# Engineering a nanobody against a glyoxalase-like protein

The target was a glyoxalase-like domain-containing protein from Actinomycetes.

Target sequence: MTDRLEAVHRSRLFGIFIDTPVAQAGSAASFWSAALGVPARPVAGEEQFTALDGAVPGLTVDVQAVDDAPRYHVDIETDDVPAEVARLTALGAEPVSRWLDCHTLRAPGGHLLCVVPVHSDQETFERLARTWP

Starting nanobody, numbered sequentially along the chain: QVKLEESGGGSVQAGGSLRLSCAASGHVSGLIAVGWFRQVPGKEREGVARIYPRFLTTWYADSVRDRFTISQDNAKNTVYLQMNSLKLEDTAIYYCTLDVRNYFGGGEVYNVWGQGTQVTVSS

Folding the sequences together gives this model.
Amino acid sequence: MTDRLEAVHRSRLFGIFIDTPVAQAGSAASFWSAALGVPARPVAGEEQFTALDGAVPGLTVDVQAVDDAPRYHVDIETDDVPAEVARLTALGAEPVSRWLDCHTLRAPGGHLLCVVPVHSDQETFERLARTWP
Amino acid sequence: QVKLEESGGGSVQAGGSLRLSCAASGHVSGLIAVGWFRQVPGKEREGVARIYPRFLTTWYADSVRDRFTISQDNAKNTVYLQMNSLKLEDTAIYYCTLDVRNYFGGGEVYNVWGQGTQVTVSS
Repeated sequence: MTDRLEAVHRSRLFGIFIDTPVAQAGSAASFWSAALGVPARPVAGEEQFTALDGAVPGLTVDVQAVDDAPRYHVDIETDDVPAEVARLTALGAEPVSRWLDCHTLRAPGGHLLCVVPVHSDQETFERLARTWP
Repeated sequence: QVKLEESGGGSVQAGGSLRLSCAASGHVSGLIAVGWFRQVPGKEREGVARIYPRFLTTWYADSVRDRFTISQDNAKNTVYLQMNSLKLEDTAIYYCTLDVRNYFGGGEVYNVWGQGTQVTVSS
């Protein structure tokens, strides 16, 4: 007999980030804008991000200027960060860092990903997220 | 609402060491980086060191590279700045900073600042 309800939570891929060394970030933004057929919009602030609005409907796609080497990284957003970290860990990811609400995991194969709280507006998240279990 | 509290500042002779701490509390949804700026009175603030939790990478200003080390304690939401081989020109107010992206407001980046902690290096 089971008195416990299984936790139900939702998550989705929030964003794909094209991490590019600072010296090449402008030309990379121009390339990806042209390659994907969408405008490149500089994000206000420290000019670290260039948004590729509409590249994938519902998904954030940015060129991000970085200080080191080129890479791609992804963020998964969720309405229950501890539950999503546990789920991904059970699938073989390894927790490697946590700072406040941001959890960095290493997926099988070595790539880093972040589990974050919901960044999207509620309608987008509810429409696109998958429910677990 | 995220709050930053610095500690560990003080006076030290040139060649000495200090370790600054920055404890964070609260919630933040668009974290980019945690780090340190410093300001000498009458001059503009300058970046000292940053850690990027999402990449597990660090950045250092050229003036402190190889003397300062930034690190984090995941269990305490605390970032440290270990400052070795201190020089007179390292005298400044050191501010803990958090870089955040506001995805709901067009994606702009903004900073959260601590109150600052004084570091004084004497000969």

All structures and binding outcomes here were computational predictions, and none was measured.

## The CDR1 and CDR2 contacts

The first mutant combined S29L and P53S. The backbone of binder S29 had hydrogen-bonded to target H119, while P53 lay against target W99 and bonded through its backbone to target T104. With these substitutions, interaction was predicted to be strongly disfavoured. No reliable binding pose emerged. Losing the rigid proline may have loosened CDR2, but its effect could not be separated from that of S29L.

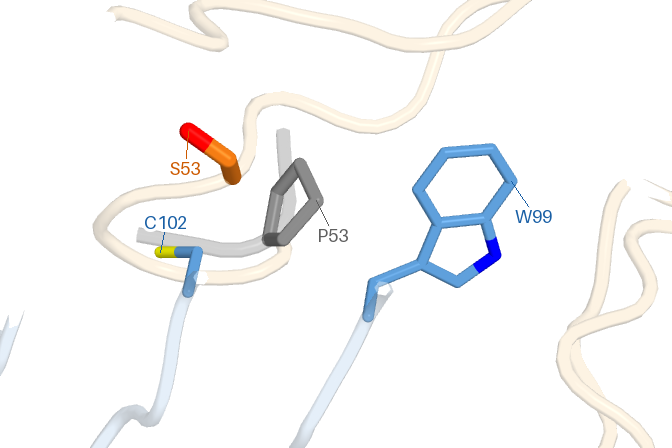
P53S laid onto the parent's pose near target W99 and C102, with the old side chain gray, the new one orange and target residues blue. In every panel, a dashed line is a polar contact in that particular model; the text counts only contacts that most of the models share.

The next mutant carried H27K and I32D in CDR1. H27 had hydrogen-bonded to target D101, and I32 had rested on target F49. The predicted effect was a large reduction in binding. The complex could not be modelled with confidence. One plausible cost was placing a carboxylate, which prefers water, against an aromatic surface.

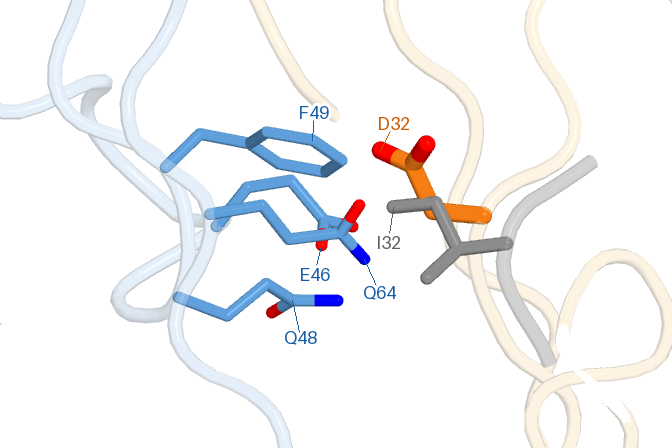
I32D beside target E46, Q48, F49 and Q64.

## CDR3 and its surroundings

R101I and G106N were tested together. Binder R101 had lain across target V43 and F49 and formed a salt bridge with target D62, while the G106 backbone bonded to target R41. The pair was predicted to be highly detrimental to binding. The mutant had no dependable pose, possibly because isoleucine could not replace the salt bridge.

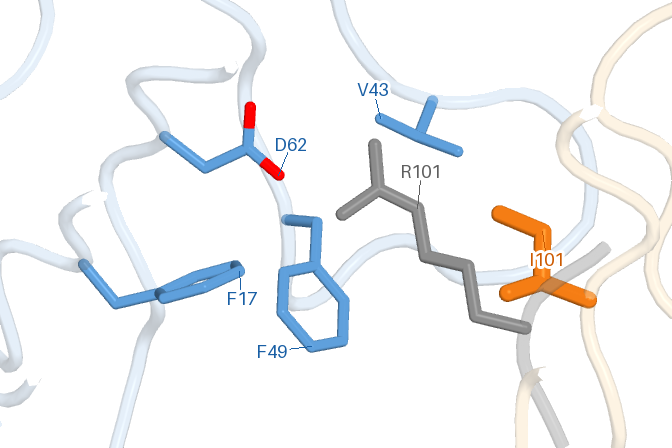
R101I among target F17, V43, F49 and D62.

R101S then changed the same arginine alone. This mutant was expected to bind far less strongly than the parent. Serine made no lasting contact, and the nanobody shifted: binder Y52 moved from target D67 to Q48, F104 met target F14 and F17, and L31 and R54 lost contacts with target W99 and H73, respectively. The arginine therefore appeared to help position the whole binder.

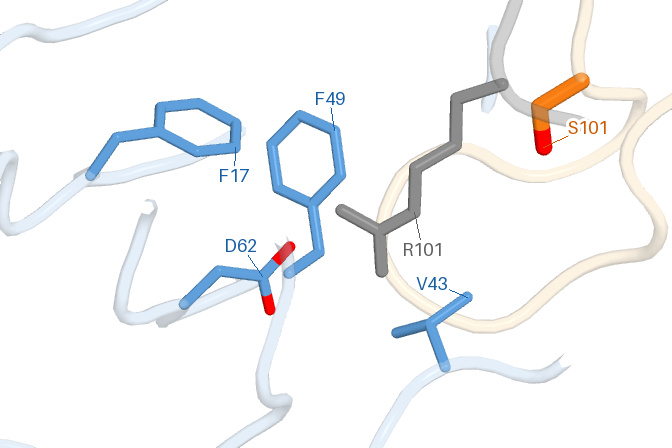
R101S among target F17, V43, F49 and D62.

Another mutant of the starting design paired F104V with G107D. Binder F104 had leaned on target H119, and G107 had only grazed target V43. Interaction was predicted to be favoured, and this mutant became the parent. D107 lay against target R41 and V43 and formed a salt bridge with R41, while V104 lightly brushed target H119, S120 and D121. Binder N111 lost its hydrogen bond to target E46. The new charge pair was a likely explanation, although neither substitution was tested alone.

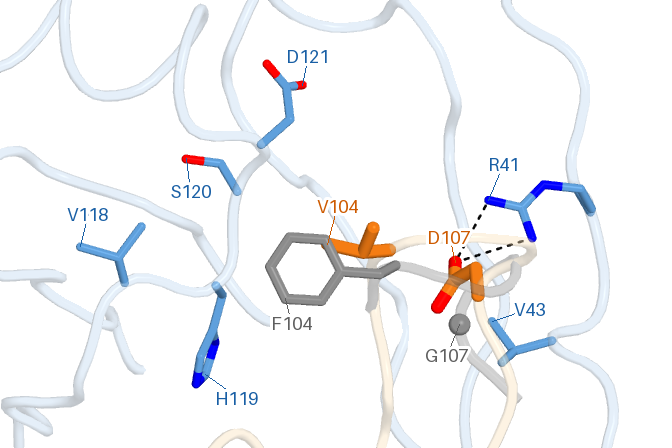
G107D and F104V with target R41, V43, H119, S120 and D121.

V28Y in CDR1 was combined with Y103N in CDR3. V28 had touched target L100 and made a backbone hydrogen bond to target D101, while Y103 sat against target F14 and H119. Relative to the new parent, computed binding fell sharply. No convincing pose was found. Crowding at position 28 or loss of the aromatic ring at 103 could each have been responsible.

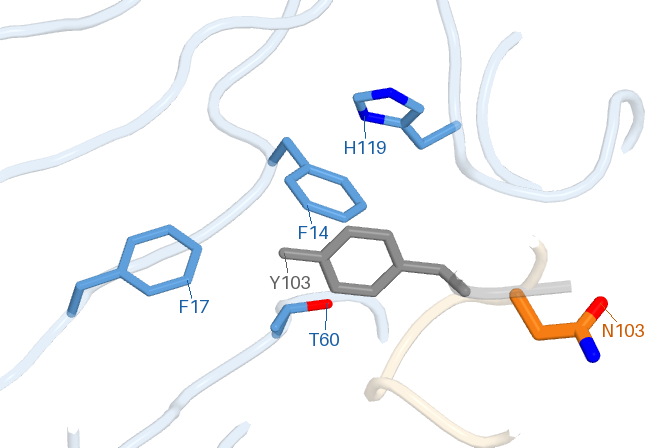
Y103N near target F14, F17, T60 and H119.

## Side chains across the three loops

L56M replaced a CDR2 leucine that contacted target V96 in the parent. It was predicted to be neutral for binding and was not kept. Methionine touched target S97 instead, binder R54 gained a backbone hydrogen bond to target T104, and F55 lost contact with target V66. The site seemed to accept either hydrophobic side chain.

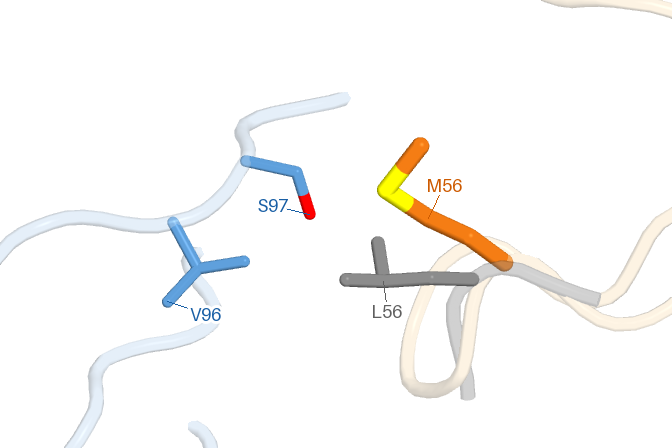
L56M beside target V96 and S97.

G30T and F55W both added bulk. The binder G30 backbone had bonded to target H119, and F55 had nestled among target D19, Q64, V66, R71 and H73. So edited, the nanobody was expected to bind much less strongly. It could not be placed reliably on the target. The indole may have been too large, or threonine may have disturbed a backbone shape that needed glycine.

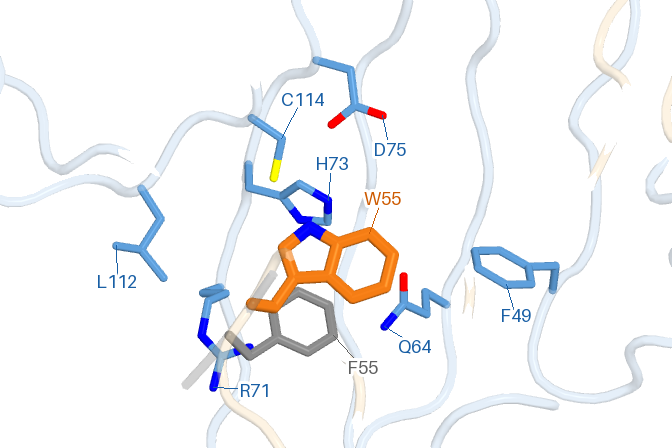
F55W among target Q64, R71, H73 and D75.

R101K kept the positive charge of the binder arginine that contacted target V43, F49 and D62. Interaction was predicted to be heavily disfavoured, and no trustworthy pose remained. Charge alone was apparently insufficient. Together with the serine and isoleucine mutants, this suggested a need for arginine's reach and its flat guanidinium group, which can both lie against a ring and bond to a carboxylate.

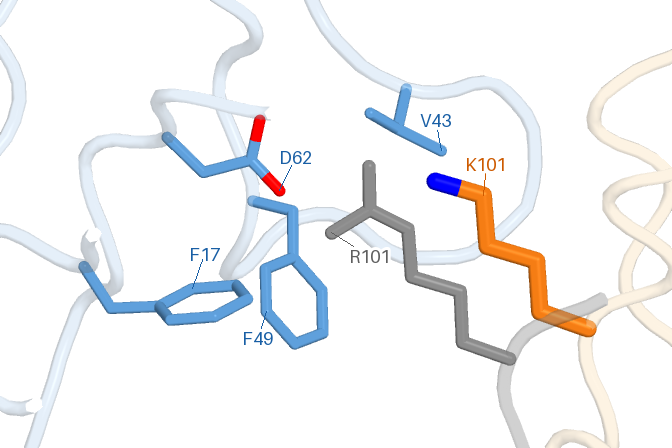
R101K among target F17, V43, F49 and D62.

The next mutant joined G30R to V104T. Binder G30 had supplied a backbone bond to target H119, whereas V104 had only skimmed target H119, S120 and D121. The modelled result was a severe loss of binding, with no well-defined complex. Both mutants that replaced G30 had fared badly, hinting that a side chain was unwelcome there, though each carried a second substitution.

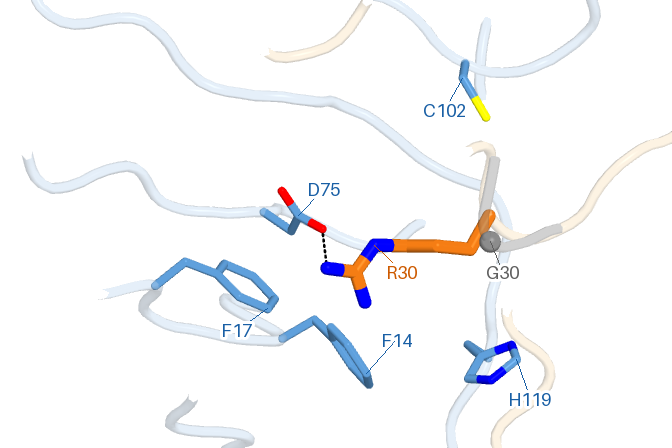
G30R near target F14, F17, D75, C102 and H119.

## CDR2 on the target's strands and the base of CDR3

R54H altered a binder arginine that formed a salt bridge with target D75 and touched target C114. The substitution was predicted to benefit binding and was carried into the parent. Histidine hydrogen-bonded to D75 and fitted against target H73, C102 and C114. Elsewhere, binder S29 bonded to the backbone of target V118, L56 met target T104, and T57 met target D68. The compact ring probably filled the site better while still offering D75 a polar partner.

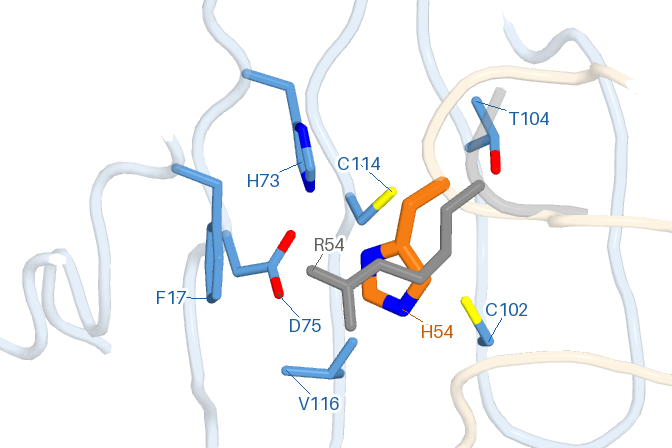
R54H among target H73, D75, C102 and C114.

H54R restored that arginine alongside F55T. Binder H54 had held the contacts just described, and F55 had rested on target Q64, V66, R71 and H73. The mutant was expected to bind about as strongly as the parent, which was retained. R54 regained its salt bridge, while T55 touched V66 and made a backbone hydrogen bond to R71. Since arginine had been the poorer residue at position 54, the tie suggested that threonine made up the difference.

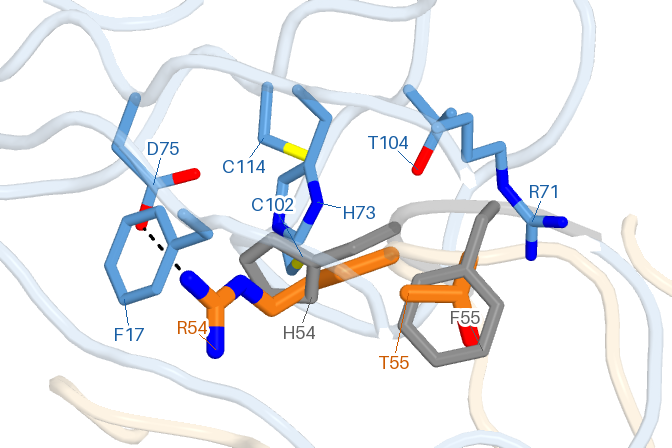
H54R and F55T with target R71, H73, D75, C102 and C114.

F55T was next paired with D99Q, leaving H54 in place. The F55 ring had covered the target patch around V66 and R71, while binder D99 had no persistent partner. Interaction was predicted to be favoured, and both substitutions entered the parent. T55 again contacted V66 and R71, and Q99 hydrogen-bonded to target E46. Binder Y52 and N77 gained contacts with target Q48 and W99, respectively, while A24 and V109 lost theirs with target W99 and F49. D99 had been close to E46 in the starting design, so the neutral amide may have turned repulsion into attraction, though the gain could not be assigned to it alone.

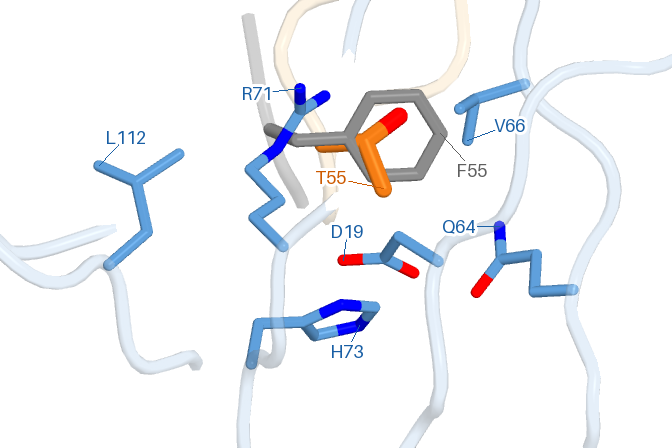
F55T among target Q64, V66, R71 and H73.

R50Q changed a CDR2 residue with no stable target contact. It did essentially nothing to predicted binding and was not adopted. Glutamine found no partner either, suggesting that this position contributed little to the interface.

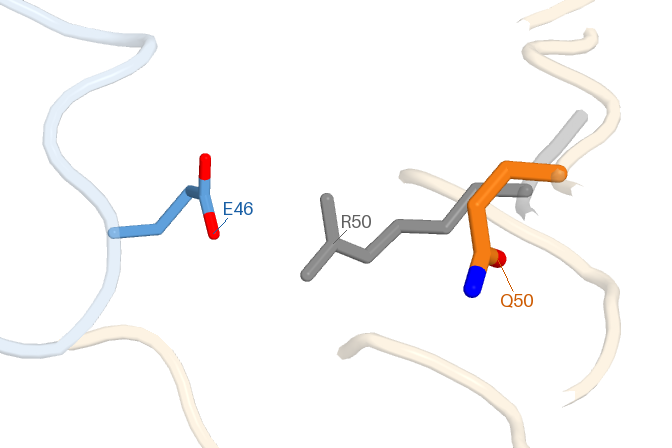
R50Q shown with target E46.

P53R was combined with the reversion Q99D. Binder P53 had contacted target W99 and T104, and Q99 had bonded to target E46. The pair was predicted to be detrimental to binding, so the parent stood. R53 kept the proline's contacts and reached target C102, but D99 lost the bond to E46. Among other rearrangements, binder H54 left C102 and L56 left target L112. Either the lost bond or crowding by arginine could have explained the decline.

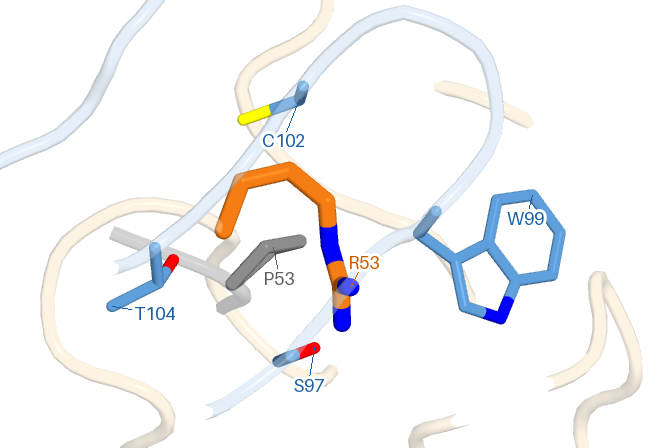
P53R beside target S97, W99, C102 and T104.

## The whole interface

The best design carried R54H, F55T, D99Q, F104V and G107D. It was predicted to bind far better than the starting nanobody, with a confidently modelled interface.

Final sequence: QVKLEESGGGSVQAGGSLRLSCAASGHVSGLIAVGWFRQVPGKEREGVARIYPHTLTTWYADSVRDRFTISQDNAKNTVYLQMNSLKLEDTAIYYCTLQVRNYVGGDEVYNVWGQGTQVTVSS

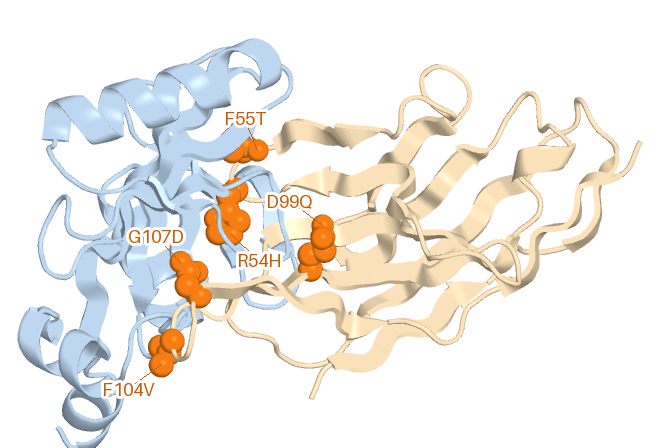
The final complex, with the target pale blue, the binder pale orange and side chains that differ from the start as orange spheres.

The predictions most clearly favoured arginine at binder position 101, spanning target V43, F49 and D62. Nearby, they favoured aspartate at 107 facing target R41 and a neutral amide at 99 facing target E46, although these arrived together with V104 and T55, respectively. In CDR2, they preferred compact polar residues: histidine at 54 against target H73 and D75, and probably threonine at 55. The best design also retained a hydrophobic cradle of binder L31, V34, P53 and V79 around target W99, and an aromatic Y103 against target F14 and H119. Binder positions 50 and 56 tolerated the substitutions tried.

The predictions argued against replacing binder R101, even with lysine. Less certainly, because the evidence came from paired substitutions, they discouraged a side chain at binder position 30, a negative charge at 32 or 99, extra bulk at 28 or 55, and the loss of P53 or Y103.